# A helical minibinder on the surface of PhoP

The surface this binder covers is built mostly from helices, with lysines and arginines set among tyrosines, leucines and other uncharged side chains. It belongs to PhoP from Spirochaetales, an OmpR-family two-component response regulator for alkaline phosphatase synthesis. The binder is an 81-residue protein with three helices.

Target sequence: MDEKEIIMVVEDSESLNNFIAKNLIEQGFEVIQCFNAKDAYRKLSKNFISLVILDLNLGDDIGGMRVLHSIRLQDKILPVMIVSSINTDKSKVEGFREGCDDYITKPFYIEELILRIKRMLEKSSLIGFNKNTVETLYTNGIFELDLDSLTVCKNGKKIPMRKKQFDMMLYFIRNSNKILPFEAIYQNVWNEPIPDEKTLESNIYVNIRTLRNLIEDDKKNPRHIVSVSKCGYIFVPE

Starting binder: MNEDDKIAVKFQEELAAEMKEFIEDFKDKGKYTKEEAIQFLYKFDYHLIQILALVDDEEIEDAIDEEAEELANELIKLIKQ

The predicted pose of the binder on its target:
């Protein structure tokens, strides 16, 4: 379970981008470098990202806010650190309203940036405190799923998952001990029309295999995600 | 070209057509505010990311990015006027 955290750096200054990336790599992080909004959109579409460092000024006056908005439309909890030369209370408030988690102004000490990033990553692993936290926690058997943090725990131990696996776990936890046909799983997890039978079977097979690798004690003898011959699966939470 | 690439191209054609129509409507003074144009641009960005997630072919990805960048820059220039 010892995965390196992946930090995306969005900064149009090549020298500053490289400086931040070099220092993060020295700290043991994996780094994805983006020099413009286009790079950011591509990397967001293809990769799991643990935290984003985002310069509000990407060569035009709304580029940074476009990236921030795009992130928040897709992922409300992904930690975002804003790094900007704008040093006004208005800019800081606007950044928080659009959902960034911290805001630092240039020039900055790289050690301070790293400490803030590490703190943000620690906070993102915690269950949020608000009046609706209980309504966003799904517990069934030994599994716990938190919609606010998008985390899954088995016997209290966090299991890192990509979005697709998390969505599949959510569907399974909500529909425990029921026969779930292949078509139902696809419709509820992909939110797409049912594809042809071959595509349906391959997509389900690949993702079930991935999820079993994450949550089963013995994937050759699965206990939680149990096949029902040619029909689908049953999720057993105990 | 695989099936997901074909779907992505079709969705991109639809998205581009919607942006071109919005740009023409935005040029018609009084129809949309600058804030409405910025909100449209945010929705455009969101849909672009969804389309890019379907694409495996790098040449198709580049073509989609280039068209999207051109259209977004055109709208941004009009917003700044």
């Amino acid at each position: 379970m010892d995965e390196k955290e992946i930090i995306m750096v969005v900064e149009d200054s090549e020298s500053l981008n490289n400086f931040i990336a070099k220092n993060l790599i020295e700290q043991g992080f994996e780094v994805i470098q983006c020099f413009n909004a286009k790079d950011a959109y591509r990397k967001l579409s293809k990769n799991f990202i643990s935290l984003v460092i985002l310069d509000l000024n990407l060569g035009d006056d709304i580029g940074g806010m476009r990236v921030l908005h795009s992130i928040r439309l897709q992922d409300k909890i992904l930690p975002v650190m804003i790094v900007s030369s704008i040093n006004t209370d208005k800019s800081k408030v606007e950044g928080f309203r659009e959902g960034c988690d911290d805001y630092i102004t240039k020039p900055f000490y790289i050690e301070e940036l790293i400490l803030r990033i590490k703190r943000m990553l620690e906070k993102s692993s915690l269950i949020g405190f608000n009046k609706n936290t209980v309504e966003t926690l799904y517990t069934n058997g030994i599994f716990e799923l938190d919609l606010d943090s998008l985390t899954v725990c088995k016997n209290g131990k966090k299991i890192p998952m990509r979005k697709k696996q998390f969505d599949m776990m959510l569907y399974f936890i909500r529909n425990s001990n029921k026969i779930l046909p292949f078509e139902a799983i696809y419709q509820n997890v992909w939110n797409e029309p049912i594809p042809d039978e071959k595509t349906l079977e391959s997509n389900i097979y690949v993702n079930i295999r991935t999820l079993r690798n994450l949550i089963e004690d013995d994937k050759k003898n699965p206990r939680h995600i149990v096949s029902v011959s040619k029909c689908g699966y049953i999720f057993v939470p105990e | 070209m695989n099936e997901d690439d074909k779907i992505a191209v079709k969705f991109q054609e639809e998205l581009a057509a919607e942006m071109k129509e919005f740009i023409e409507d935005f040029k018609d003074k009084g129809k949309y505010t600058k804030e409405e144009a910025i909100q449209f641009l945010y929705k455009f960005d969101y849909h672009l990311i969804q389309i890019l997630a379907l694409v495996d072919d790098e040449e198709i990805e580049d073509a989609i990015d280039e068209e999207a960048e051109e259209l977004a820059n055109e709208l941004i220039k009009l917003i700044k006027q």

Every structure and every change in binding described here is a computational prediction, unconfirmed by measurement. Each variant is made from the best design so far and compared with it.

## Helix 3 and the target's Arg42 and Lys38

How does tyrosine in place of the binder's Asp62 compare with the starting design?

Result: It is predicted to underperform. Asp62 forms a salt bridge with the target's Arg42, which neutral tyrosine cannot do. The variant has no reliable modelled position on the target, so the lost charge is a plausible cause but an unproven one.

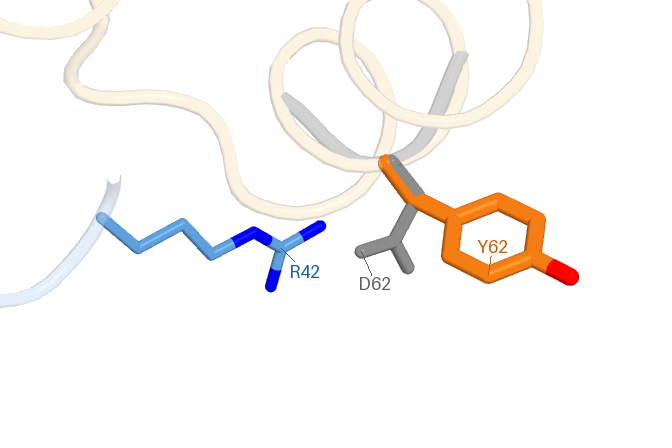
Tyrosine in place of Asp62, laid onto the earlier pose, with the old side chain gray, the new one orange and the target's Arg42 blue. Here and below, any dashes link polar atoms that lie close in one sampled model; a bond that most other predictions lack is treated as absent in the text.

Is aspartate in place of the binder's Glu66 likely to harm binding?

Result: No, it is likely neutral. Glu66 has no lasting contact here, while the shorter aspartate pairs with the target's Lys38. The binder also gains a hydrogen bond from Tyr46 to the target's Asn203 and a salt bridge from Glu61 to the target's Lys46, but its Ile49 loses contact with the target's Gln74. With no clear net gain, Glu66 stays.

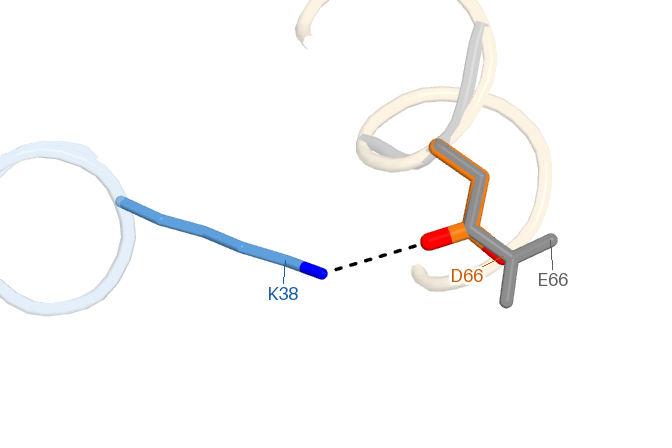
Aspartate in place of Glu66 near the target's Lys38, with the old binder laid onto the new pose.

What does aspartate in place of the binder's Glu61 do to binding?

Result: It weakens predicted binding. Glu61 both lies against the target's Arg42 and forms a salt bridge with it. Aspartate keeps the charge but is one carbon shorter, and the complex becomes uncertain, suggesting that reach matters here.

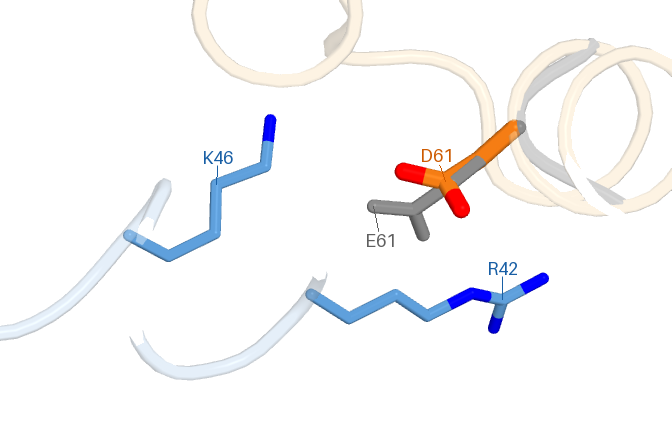
Aspartate in place of Glu61, laid onto the earlier pose by the target's Arg42 and Lys46.

How does phenylalanine in place of the same Glu61 fare?

Result: It probably underperforms too, with no dependable binding geometry. The ring offers packing surface but no charge for the target's Arg42. Taken together, the replacements suggest this position needs both glutamate's length and its charge.

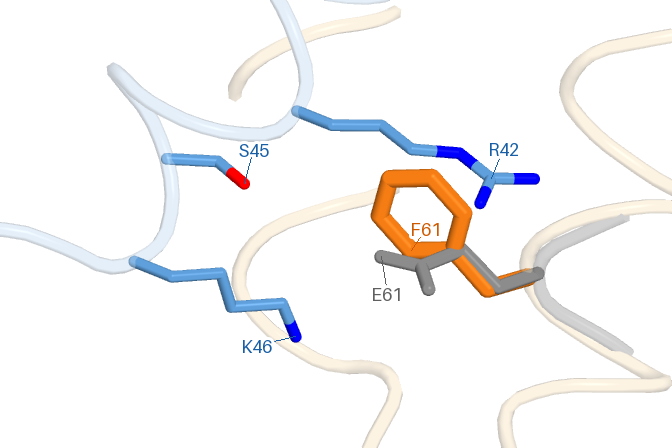
Phenylalanine in place of Glu61, laid onto the earlier pose by the target's Arg42, Ser45 and Lys46.

Is serine in place of the binder's Asp65 likely to be harmful?

Result: No, it is likely beneficial, and this becomes the best design so far. Asp65 touches the target's Lys38 and Arg42, with a salt bridge to the latter. Serine keeps only the Lys38 contact, but the binder's Glu69 now packs against Lys38 and its Ile76 against the target's Arg66. A smaller, neutral residue may let helix 3 settle more snugly.

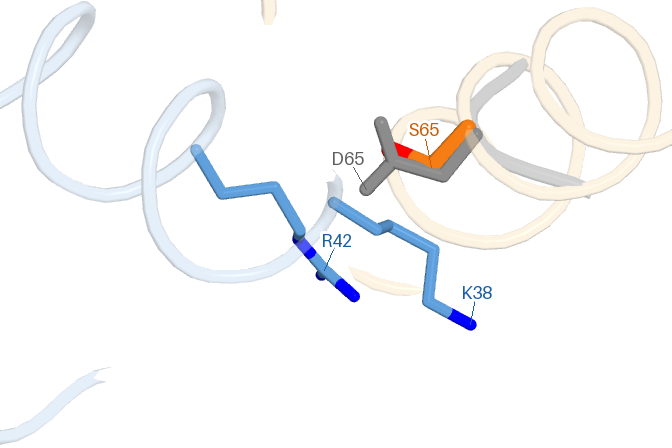
Serine in place of Asp65 by the target's Lys38 and Arg42, with the old binder laid onto the new pose.

## Helix 2 and nearby positions on helix 3

What happens to binding with glutamate in place of the binder's Leu41, isoleucine in place of Tyr42 and histidine in place of Lys80?

Result: Predicted binding weakens sharply. Beforehand, the binder's Leu41 and Tyr42 rest on the target's Arg66, with Tyr42 also reaching His69, and the binder's Lys80 touches the target's Asp60. The variant cannot be placed with confidence. Losing leucine and aromatic packing could be costly, but no single replacement can be blamed.

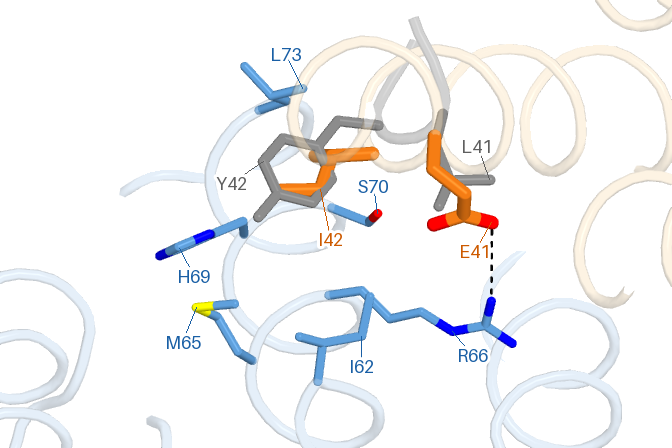
Glutamate in place of Leu41 and isoleucine in place of Tyr42, near the target's Ile62, Arg66 and His69.

How does asparagine in place of the binder's Leu52 compare with the best design so far?

Result: It is expected to do far worse. Leucine packs against the target's Tyr41 and Arg42, and its backbone hydrogen-bonds to the target's Lys46. Asparagine preserves the backbone bond but loses the packing, so the nonpolar side chain itself appears to matter.

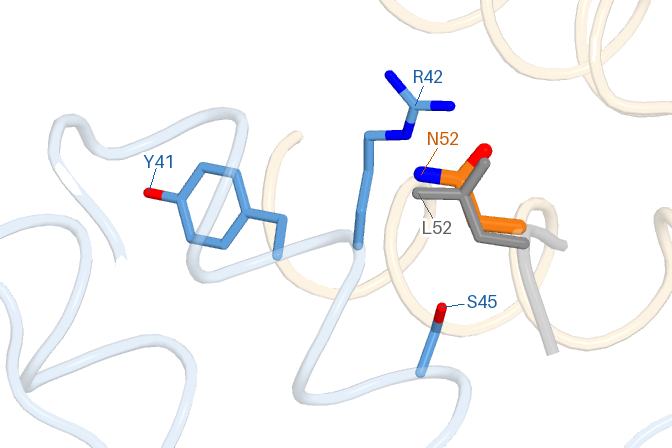
Asparagine in place of Leu52 beside the target's Tyr41, Arg42 and Ser45.

Is it likely to be harmful to put methionine in place of the binder's Ile49, glycine in place of Ser65 and aspartate in place of Ala72?

Result: Yes, likely very harmful. Ile49 nestles among the target's Tyr41, Leu44, Ser45 and Gln74, while Ser65 touches the target's Lys38 and Ala72 grazes its Arg66. No trustworthy complex emerges for the variant. Methionine changes the shape, glycine tends to loosen helices and aspartate adds charge, and their effects cannot be separated.

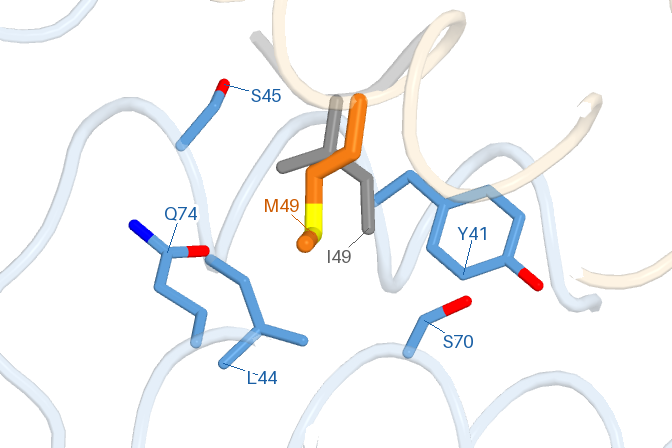
Methionine in place of Ile49 among the target's Tyr41, Leu44, Ser45, Ser70 and Gln74.

## The middle of helix 3 and the flanking contacts

What does aspartate in place of the binder's Glu69 do to binding?

Result: It strengthens predicted binding and joins Ser65 in the best design so far. Glutamate both packs against the target's Lys38 and forms a salt bridge with it, whereas aspartate only packs. The contacts do not explain the gain.

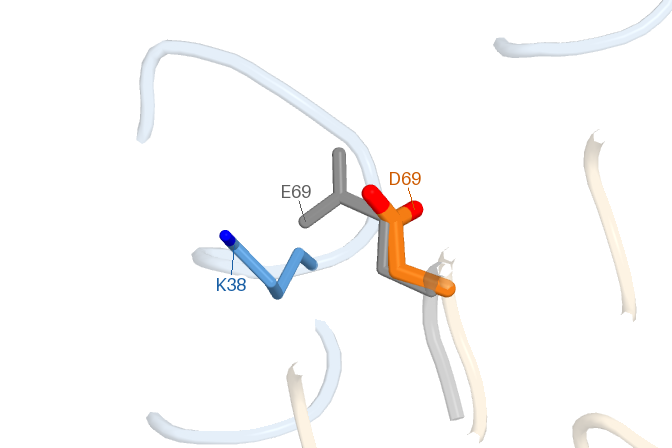
Aspartate in place of Glu69 next to the target's Lys38.

How does the binder fare with tyrosine in place of Phe11, alanine in place of Leu41 and glycine in place of Asp69?

Result: It probably falls far short of the best design so far. Phe11, on helix 1, lies against the target's Glu201 and Ser202. The binder's Leu41 meets the target's Arg66, and its Asp69 meets the target's Lys38. The variant changes a contact on every helix and its placement becomes unclear, leaving the individual effects unknown.

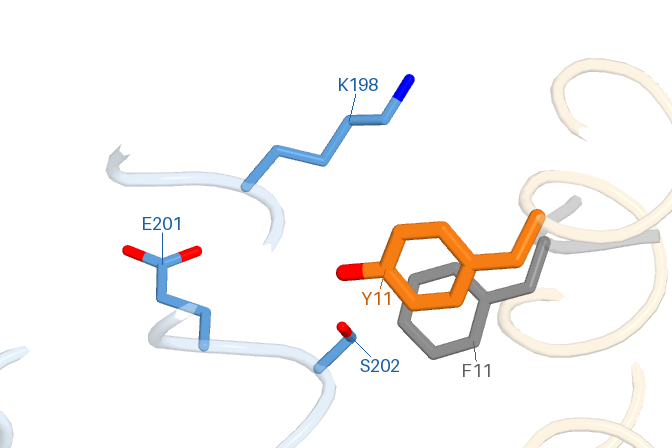
Tyrosine in place of Phe11 near the target's Lys198, Glu201 and Ser202.

Is aspartate in place of the binder's Ser65, restoring the original residue, likely to be harmful?

Result: Yes, the predicted loss is large. Serine by now touches both Lys38 and Arg42 on the target. Aspartate keeps the Lys38 contact and regains its salt bridge with Arg42, but the binder's Leu52 comes off Arg42 and its Ile76 comes off the target's Arg66. This salt bridge seems to come at the expense of more useful packing.

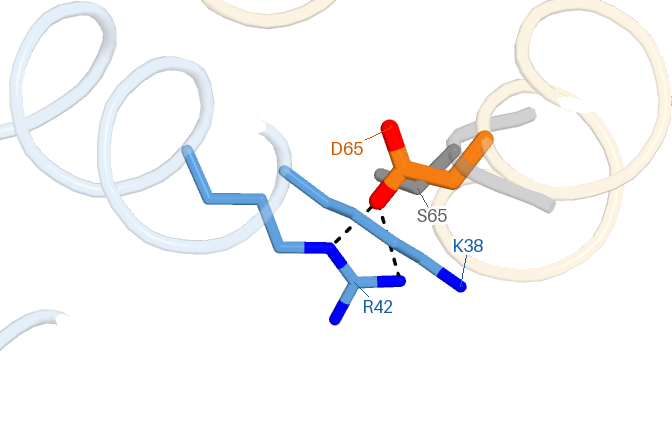
Aspartate in place of Ser65 beside the target's Lys38 and Arg42.

What does tryptophan in place of the binder's Ala72 do to binding?

Result: It greatly weakens predicted binding. Alanine only brushes the target's Arg66, and with tryptophan there is no convincing docked arrangement. There may be too little room for so large a ring.

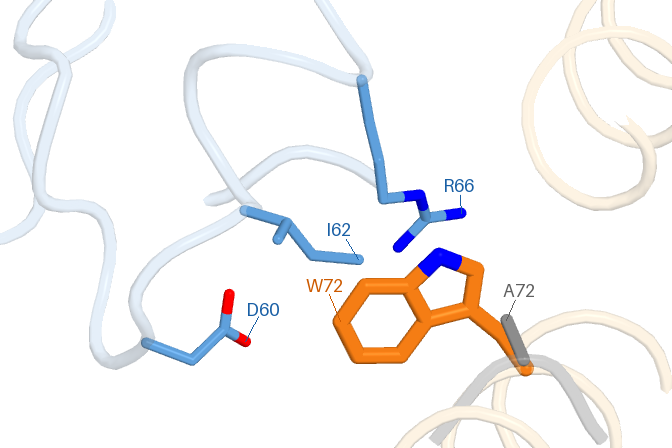
Tryptophan in place of Ala72 near the target's Asp60, Ile62 and Arg66.

## Across the three helices

How does the binder compare when given leucine in place of Ile23, leucine in place of Ile38 and aspartate in place of Glu66?

Result: It probably outperforms the best design so far, and all three replacements carry forward. Position 23 has no stable target contact with either residue. The binder's Leu38 reaches the target's Ile62, a nonpolar contact that isoleucine did not make. Glu66 already pairs with the target's Lys38 in this background, and aspartate keeps that salt bridge. The new packing is a possible explanation, but the gain belongs to the set.

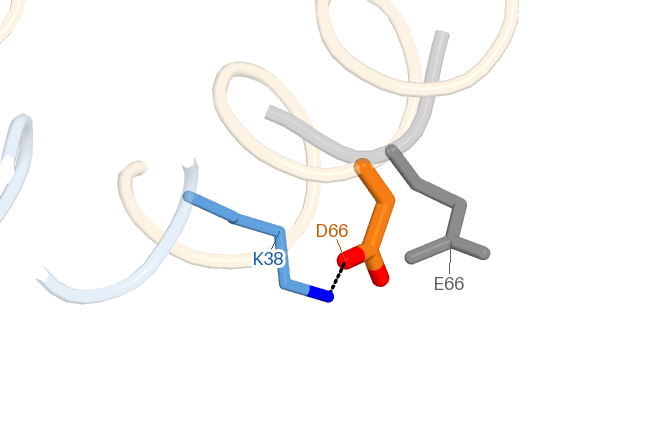
Aspartate in place of Glu66 beside the target's Lys38.

Is binding likely to suffer with phenylalanine in place of the binder's Asp4, aspartate in place of Glu14 and serine in place of Ala72?

Result: Yes, it likely suffers. Phenylalanine keeps Asp4's packing on the target's Arg209 but loses the salt bridge. Position 14 goes from a glancing contact with the target's Lys198 to a salt bridge, and Ser72 gains a hydrogen bond to the target's Arg66. The new polar contacts do not bring a net gain, though which replacement causes the decline is unresolved.

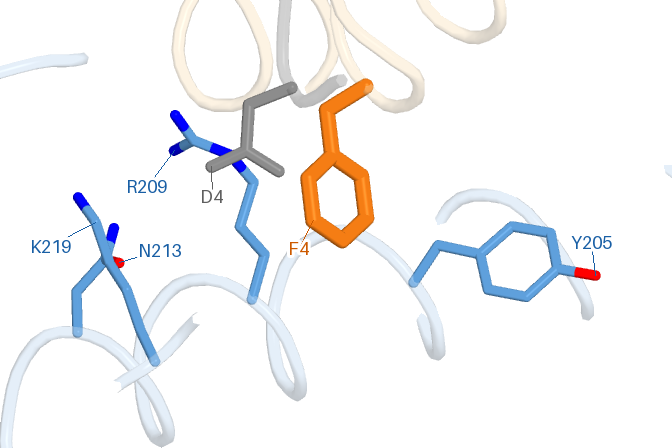
Phenylalanine in place of Asp4 near the target's Tyr205, Arg209, Asn213 and Lys219.

What does asparagine in place of the binder's Ile49 do to binding?

Result: Predicted binding drops steeply. Asparagine trades packing on the target's Tyr41, Leu44, Ser45 and Gln74 for a hydrogen bond to Gln74. The binder's Asp45 gains packing on the target's Arg66, but its Ser65 loses the target's Arg42 and its Lys80 loses the target's Ile62. A polar amide appears to be a poor substitute for isoleucine's snug nonpolar fit.

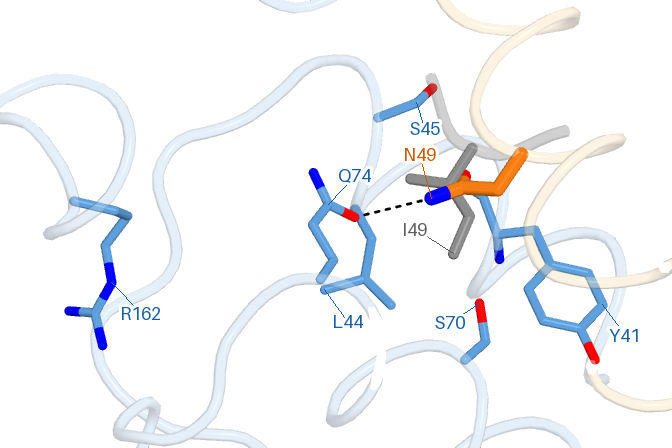
Asparagine in place of Ile49, with the target's Tyr41, Leu44, Ser45 and Gln74 among the surrounding residues.

## The whole interface

The best design overall carries Leu23, Leu38, Ser65, Asp66 and Asp69. It is predicted to bind far better than the starting design, and its interface is modelled with confidence.

Final binder: MNEDDKIAVKFQEELAAEMKEFLEDFKDKGKYTKEEALQFLYKFDYHLIQILALVDDEEIEDAISDEADELANELIKLIKQ

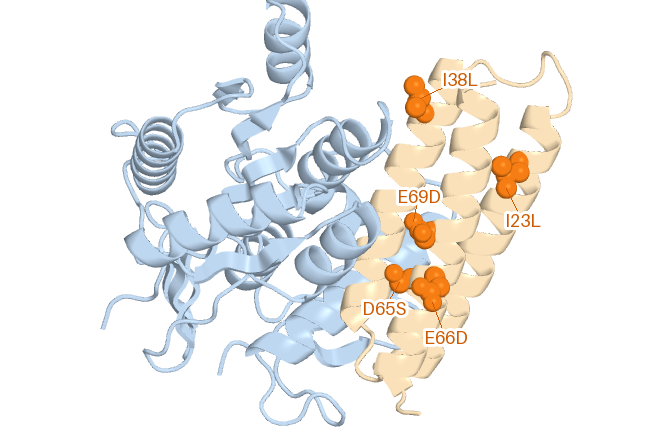
The final complex, with the target pale blue, the binder pale orange and the side chains that differ from the start as orange spheres.

The predictions favor nonpolar side chains at the binder's positions 49 and 52, isoleucine and leucine here, packed around the target's Tyr41. The binder's Leu41 and Tyr42 cover the target's Arg66, and its Leu38 meets the target's Ile62. On helix 1, Phe11 rests on the target's Ser202 and Tyr205, while Asp4 pairs with its Arg209. These latter five positions were only changed in groups, so their individual worth is less certain.

On helix 3, the predictions favor carefully placed charge: Glu61 and Asp62 facing the target's Arg42, neutral serine at 65, and aspartate at 69 beside the target's Lys38. Either acid seems acceptable at 66. They argue against shortening Glu61, putting aromatic rings at 61, 62 or 72, and trading packing for a polar contact, as asparagine at 49 and aspartate at 65 both do.